Student: A phenylalanine juts from a helix at this site on an inositol phosphatase from Paenibacillus. How does a 74-residue minibinder fit around it?

The target is MTGIDIAFCTRLLKEVGDDLYAKFAETRGTPPHDFEELAQRFRQLNDQAEEAIRSALQTNYPAIRWSDGEFDLEEQQHAMRSGDYWICDPMDGAFHFFQGFTFWSTALCLIRDGVPVFSAVYDPCHRELFHAVQGEGAYLNGVRIAAGKKQELKHAVVATSHPTQVSKDGTLLQTVQGLSRVMSRSMITRMLGSVSLQLAYVASGRLDAYWEHGNDTFDWLPGALLVQEAGGKVTDTEGRLFGQGPGGIAAASRTLHPQLVAALQEEAV

The starting binder is MERFLRSLSRRGRRLYRKLAKFHDRFRDNAEEELDEARRSGSSSEAVRELEAELRRMEEVFERMIREADEEARR

Backbone model:
């Protein structure tokens, strides 16, 4: 179906993620002191991990493009619409990595003609590999998983993320408003770290739902496929088709999804 | 900054997005220290040092993004 060896791809992520874990464990007590140190350490580790994944995938699948090198944002949107290409985030949740907190991941996604057809998200801290192939379900360490079974949002554990830009584009205000609306209608809310892992946790039923405003679609794609293949539903925050612009993401079990979307539109109680 | 972002490759924009959260937090903290120094009547030299630190942080951020973008274009 996908034309790739799933076991090879998942093993590759485990190997690279475990190498990152060795650095995490070694440096856990020594967070960066300033932005320059953080940026240098991040770039070094991220680039090494990315190159390891990229080179192995290019060697084994030379016809599948790597999602980099494009100059124009419009060209990137065109690349999403046709052909095969990889999206890779070697260190999703890098802030957690450098602060010594768990809940960061290595993520890989194959996009075919604009649609995710394979994803894998590896959590080296807990040795948990989530993967999905379109139409074949979602798995954790080879065991099939499913989104949660709760029937009412008031019992739900719902997650979101700290906005990428605190003082720009209005995303902070949207996040605060969303928190107010969801917290008043759910059991508890969380910001756990890696978005890929939070979505994987929705796919496995550990979290009941996830939302985020903004337009970080490339960061959401690996986890979105996991949720969908686990029987959940993924849309933007207004319930519309996911990935069509800056409408964010709303991912949940199928039962809870419409309740989440409604909550995001309603004033806090 | 928006023209800068539009000129970047996908790799440059991805690196920007991943570092921006860290950069914004460091920048916001530095700006608050600068505002507090101004409100408390700190010396002109102390204020200038904080301003210089902020400028250096911005220069480092932009340089790293630009370097990654140049590598992607090869």
């Amino acid at each position: 179906m996908t034309g790739i060896d799933i076991a090879f791809c998942t093993r590759l992520l485990k190997e690279v993620g475990d190498d990152l874990y060795a650095k995490f464990a070694e440096t856990r007590g020594t967070p960066p002191h300033d932005f320059e140190e953080l940026a240098q350490r991040f770039r070094q580790l991220n680039d090494q991990a990315e190159e390891a994944i990229r080179s192995a995938l290019q060697t084994n699948y030379p016809a599948i493009r790597w999602s980099d090198g494009e100059f124009d944002l419009e060209e990137q949107q065109h690349a999403m619409r046709s052909g095969d290409y990889w999206i890779c985030d070697p260190m999703d949740g890098a802030f957690h990595f450098f602060q010594g907190f768990t809940f960061w991941s290595t993520a890989l996604c194959l996009i075919r003609d604009g649609v995710p057809v394979f994803s894998a998200v590896y959590d080296p801290c807990h040795r948990e590999l989530f993967h999905a192939v379109q139409g074949e379900g979602a798995y954790l360490n080879g065991v099939r998983i499913a989104a949660g079974k709760k029937q009412e949002l008031k019992h739900a554990v719902v997650a979101t993320s700290h906005p990428t830009q605190v003082s720009k584009d209005g995303t902070l205000l949207q996040t605060v408003q969303g928190l107010s609306r969801v917290m008043s209608r759910s059991m508890i809310t969380r910001m756990l770290g890696s978005v890929s892992l939070q979505l994987a946790y929705v796919a496995s039923g550990r979290l009941d739902a996830y939302w985020e405003h903004g337009n970080d679609t490339f960061d959401w794609l690996p986890g979105a496929l996991l949720v969908q293949e686990a029987g959940g539903k993924v849309t933007d925050t207004e319930g519309r088709l996911f990935g069509q612009g800056p409408g964010g993401i709303a991912a949940a079990s199928r039962t809870l999804h419409p309740q989440l979307v409604a909550a995001l539109q309603e004033e806090a109680v | 900054m928006e023209r800068f972002l539009r000129s970047l490759s996908r790799r440059g924009r991805r690196l920007y997005r991943k570092l921006a959260k860290f950069h914004d937090r460091f920048r916001d903290n530095a700006e608050e220290e600068l505002d507090e120094a101004r409100r408390s009547g700190s010396s002109s030299e102390a204020v200038r040092e904080l301003e210089a630190e902020l400028r250096r942080m911005e220069e480092v951020f932009e340089r790293m993004i630009r370097e990654a973008d140049e590598e992607a274009r090869r």

Tutor: That is the target's F35. Binder helices 2 and 3 close around it, and helix 2 continues over the target's F42 toward acidic residues such as D89. Every structure and outcome here is computed, with no experiment behind it.

Student: What do the binder mutations H23Y and V60T do in the first trial?

Tutor: Predicted affinity increases, so this becomes the baseline, the design that further mutations build on. Y23 in helix 2 still lies against target F35, and T60 in helix 3 against target F35 and E36. A larger ring and a hydroxyl near an acid may fit better, but their effects can't be separated.

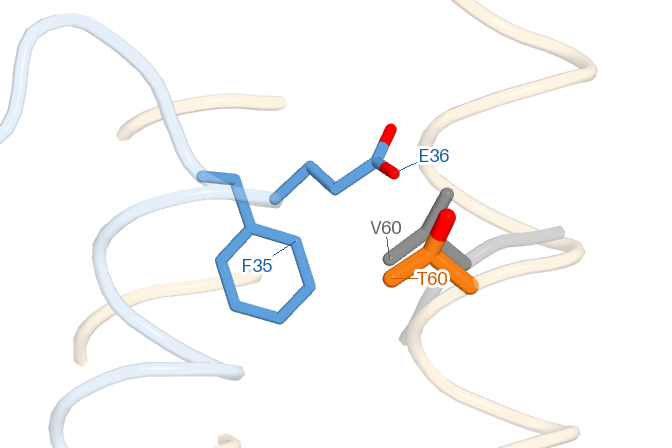
V60T is shown with target F35 and E36, the old side chain in gray, the new in orange and the target's residues in blue. Each close-up shows one of several predicted models, with close polar atoms joined by dashes; the text follows the consensus of the predictions, so the two can differ.

Student: What about D35E in the binder?

Tutor: Predicted affinity is essentially unchanged, and the baseline stays. Neither acid at this helix 2 position makes lasting contact with the target.

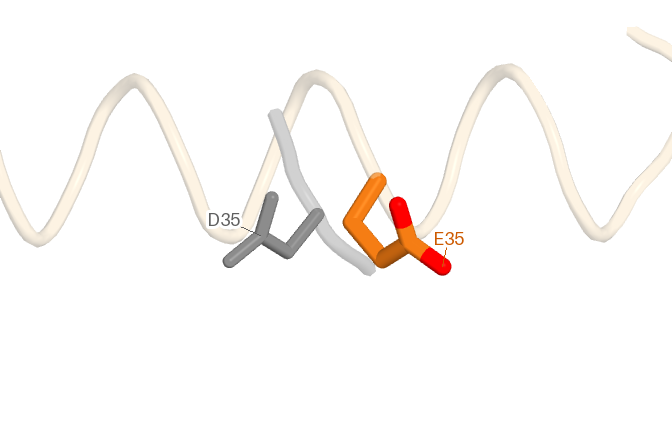
The binder's D35E is shown, with no target residue near enough to draw.

Student: And R10P, R25L and M64T together?

Tutor: The design is predicted to bind about as tightly, so none is kept. In helix 2, P10 trades arginine's contacts, including a salt bridge to target E70, for packing against target D68, while L25 meets target F95. In helix 3, T64 only grazes target A39 and R43, where methionine sits snugly. The binder also shifts, and gains may offset losses.

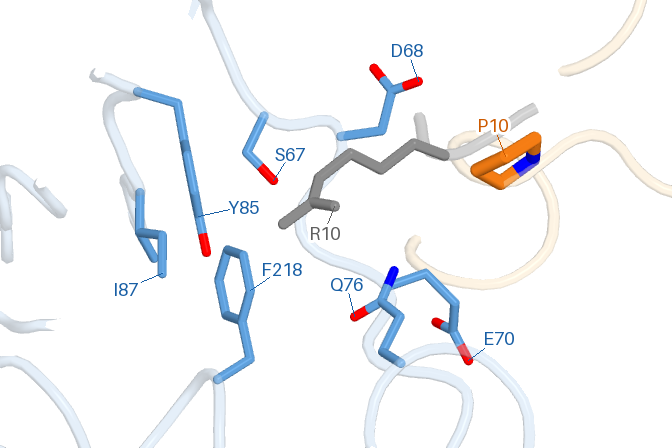
R10P is shown with target residues including S67, D68, E70 and F218.

Student: What does F22L do alone?

Tutor: Predicted affinity decreases, and F22 stays. In helix 2, its ring touches target F35, L38 and F95. Leucine loses F35 and finds no new partner in this baseline, which probably leaves the hydrophobic patch less well filled.

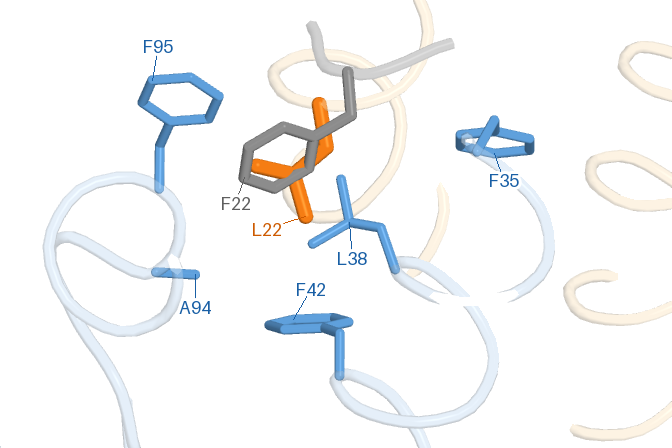
F22L is shown among target F35, L38, F42, A94 and F95.

Student: How does the trial with D24N, F26Y and M57I go?

Tutor: This design is predicted to bind more tightly and becomes the baseline. N24 rests against target Q165 without aspartate's hydrogen bond, Y26 stays on target D34 and F35, and I57 stays on F35. The binder repositions, bringing its R13 to target E75 and its R17 to target E70, while other salt bridges break. The contacts don't single out a cause.

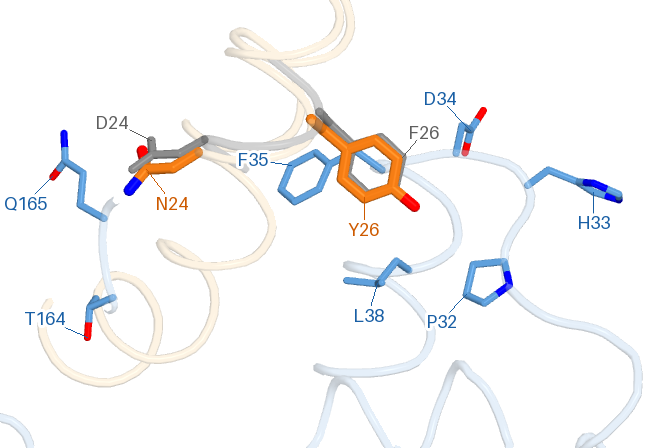
F26Y and D24N are shown with target residues including D34, F35 and Q165.

Student: What happens with R10P, F22L and R25F?

Tutor: Predicted affinity holds about level, so the baseline stands. P10 keeps target D68 but loses target F71, and position 25 moves from target V166 to F95. L22 gives up target F35 and A94 but now reaches F42, which may help compensate.

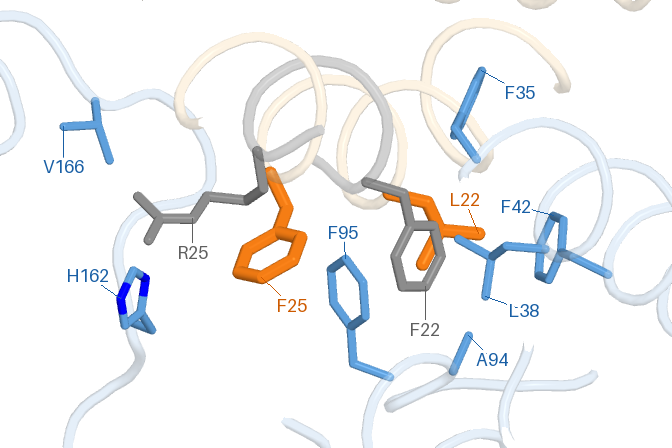
F22L and R25F are shown with target residues including F35, F42, F95 and V166.

Student: And K18F with T60K?

Tutor: Predicted affinity decreases sharply, and both are dropped. K18, in helix 2, forms a salt bridge with target D89. Phenylalanine instead settles among the target's L38, F42, A94, F95 and F98, and the binder shifts. K60 pairs with target E36 but no longer touches F35. I suspect that hydrophobic contact can't replace the charge at 18, though either mutation could contribute.

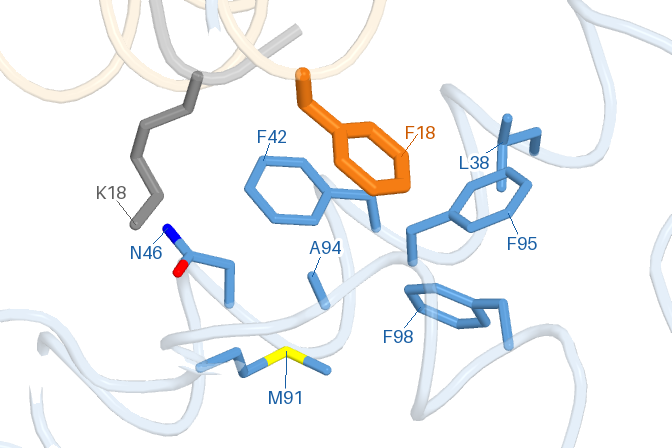
K18F is shown with target residues including L38, F42, F95 and F98.

Student: What comes of L5V, K18R and F22L?

Tutor: Predicted affinity increases, and all three enter the baseline. R18 keeps target F42 and the D89 salt bridge, and adds a hydrogen bond to the backbone of target C88. Arginine's broad charged tip can serve several partners, making it a plausible but unproven source of the gain. L22 loses target F35 but covers L38, F42, A94 and F95, so leucine's cost seems to depend on its surroundings. Position 5, in helix 1, has no stable contact before or after.

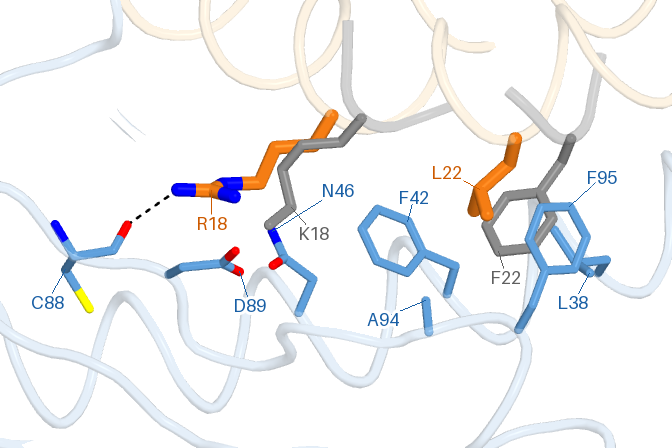
F22L and K18R are shown with target residues including F42, C88, D89 and F95.

Student: How about R17E and E67R?

Tutor: The pair is predicted to bind more weakly and is discarded. In helix 2, R17 has a salt bridge to target D219. E17 loses it and, despite a hydrogen bond to the backbone of target E70, sits near that residue's negative charge. In helix 3, R67 loses glutamate's salt bridge to target R43. Either charge reversal could be responsible.

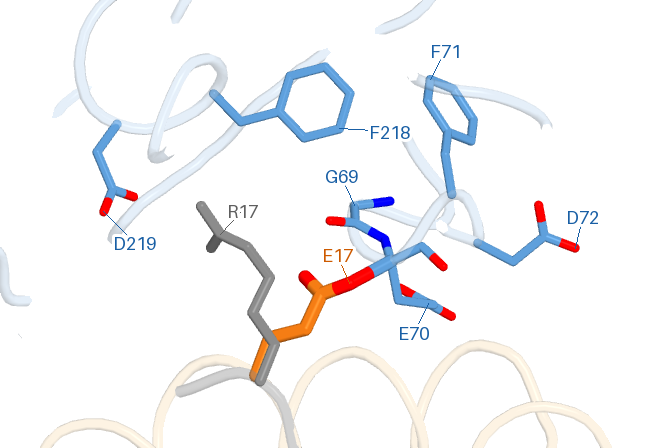
R17E is shown with target residues including G69, E70 and D219.

Student: What does M64T do by itself?

Tutor: It increases predicted affinity and is carried forward. Methionine lies against target A39 and Q40, whereas threonine meets A39 and R43. The binder's A68 also reaches target R43, and its R25 and D28 reach target V166. Perhaps the shorter side chain lets the helices settle closer, a fit not seen when it accompanies R10P and R25L on an earlier baseline.

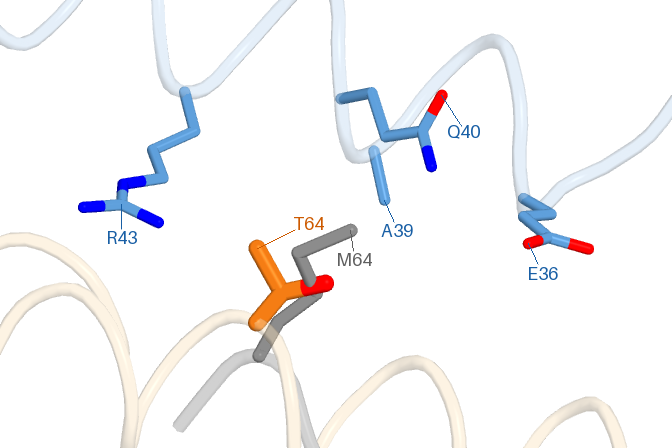
M64T is shown with target E36, A39, Q40 and R43.

Student: And the trial with R18M, R25L and E71D?

Tutor: That design is predicted to bind far more weakly, so the baseline stays. M18 still touches target F42 but loses D89, P90 and the C88 backbone. L25 keeps target F95 and loses V166, while the binder's D71 preserves the salt bridge to target R43. Position 18 is the likeliest cause, since both uncharged replacements accompany large losses, although neither occurs alone.

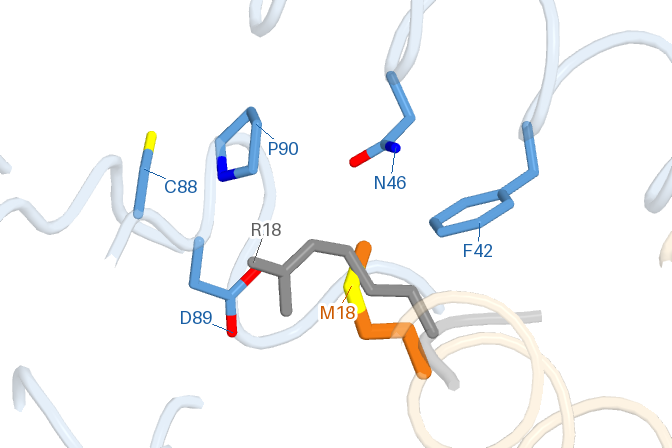
R18M is shown with target F42, N46, C88, D89 and P90.

Student: What about E32G and F61L?

Tutor: There is no real change in predicted affinity, and neither is kept. Binder position 32 has no lasting target partner, and leucine at 61 touches target F35 as phenylalanine does, suggesting that the ring is dispensable there.

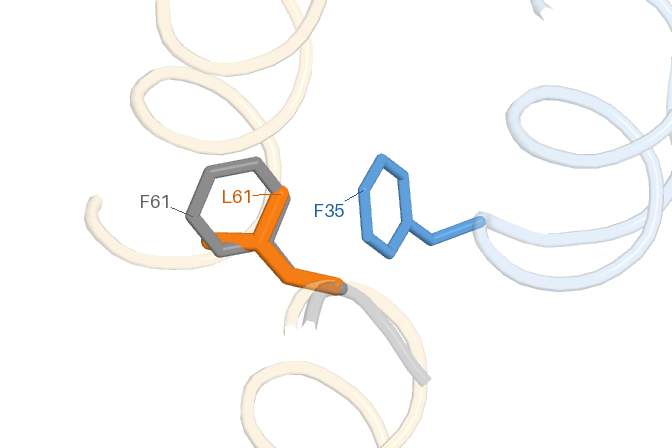
F61L is shown beside target F35.

Student: How do S9T and R10P fare?

Tutor: The design is predicted to bind more tightly, and both join the baseline. Loop position 9 makes no firm contact either way. P10 stays against target D68 without arginine's salt bridge, and the binder's R18 gains a bridge to target E50. Proline may suit the start of helix 2, but earlier combinations containing it are neutral, so any benefit may depend on T9 or the other accumulated mutations.

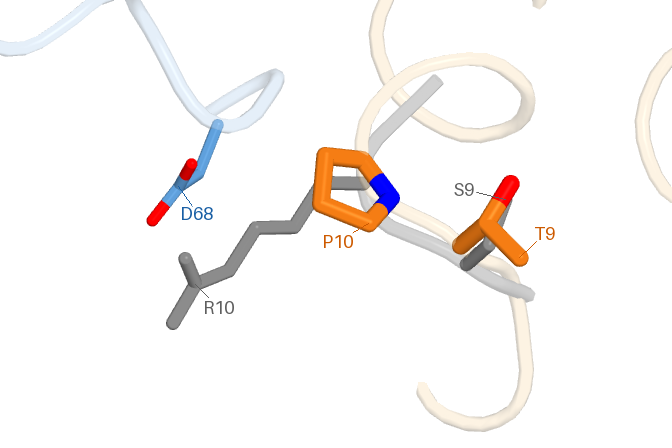
R10P and S9T are shown with target D68.

Student: What follows from L8A, D28N and F61L?

Tutor: Predicted affinity decreases, so all are dropped. D28, in helix 2, touches target V166 and hydrogen-bonds to target S167, whereas N28 merely brushes V166. Loop position 8 has no steady partner, and L61 keeps target F35. Elsewhere, binder L19 slips off target F35, and L22 off target A94. Since F61L is tolerated earlier, D28N is a reasonable suspect, though L8A could act indirectly.

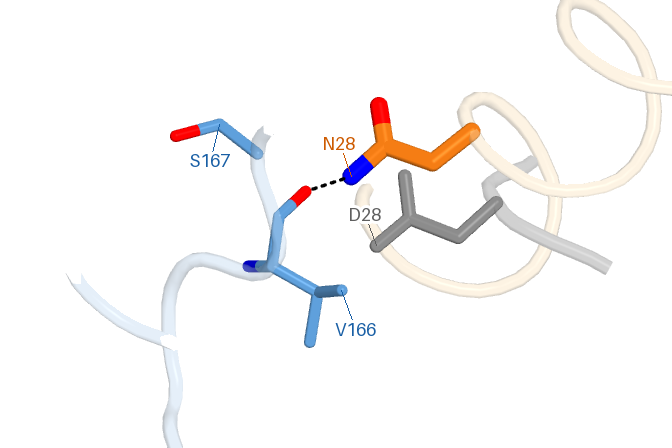
D28N is shown with target V166 and S167.

Student: And E67D?

Tutor: Predicted affinity stays about the same, and the binder keeps E67. The shorter aspartate scarcely reaches target R43, so this salt bridge seems expendable. The earlier loss with R17E and E67R therefore more likely reflects position 17 or the added positive charge at 67.

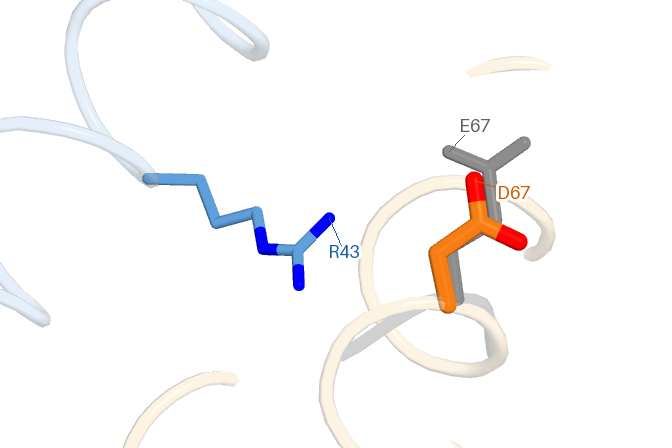
E67D is shown beside target R43.

Student: Which design is best overall?

Tutor: It is the baseline reached with S9T and R10P, which also carries L5V, K18R, F22L, H23Y, D24N, F26Y, M57I, V60T and M64T. It is predicted to bind far more tightly than the start, and its interface is modelled with confidence.

Its sequence is MERFVRSLTPRGRRLYRRLAKLYNRYRDNAEEELDEARRSGSSSEAVRELEAELRRIEETFERTIREADEEARR

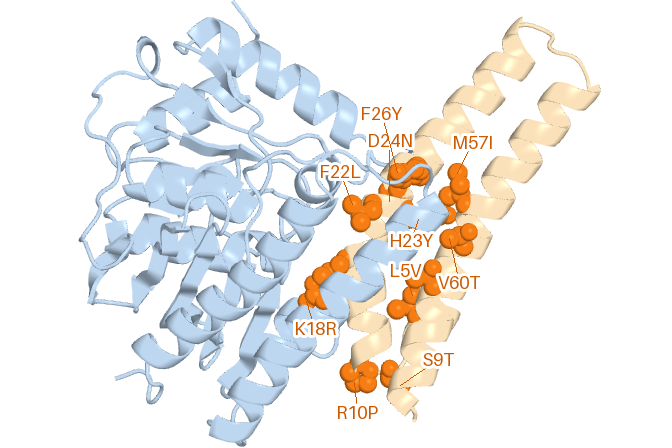
The final complex is shown with the target in pale blue, the binder in pale orange and side chains that differ from the start as orange spheres.

Student: So what does this target want from a binder?

Tutor: The predictions favor a hydrophobic center bordered by matching charges. Binder L19, Y23, Y26, I57, T60 and F61 surround target F35, while binder L15, L19 and L22 cover target F42. Leucine at 22 appears acceptable where it reaches F42, and a compact threonine at 64 suits target A39 and R43.

Along helix 2, they favor positive side chains, especially arginine at 18, which reaches target D89, E50 and the C88 backbone. Binder R11, R14 and R17 pair with target D47, E50 and D219 respectively. Acids fit at binder 28, beside target S167, and at binder 71, beside target R43.

They disfavor a hydrophobic residue at 18, reversing the charges at 17 and 67 together, and shrinking 22 without replacing its packing. Most of these preferences come from combined mutations, so the role of each position remains an inference.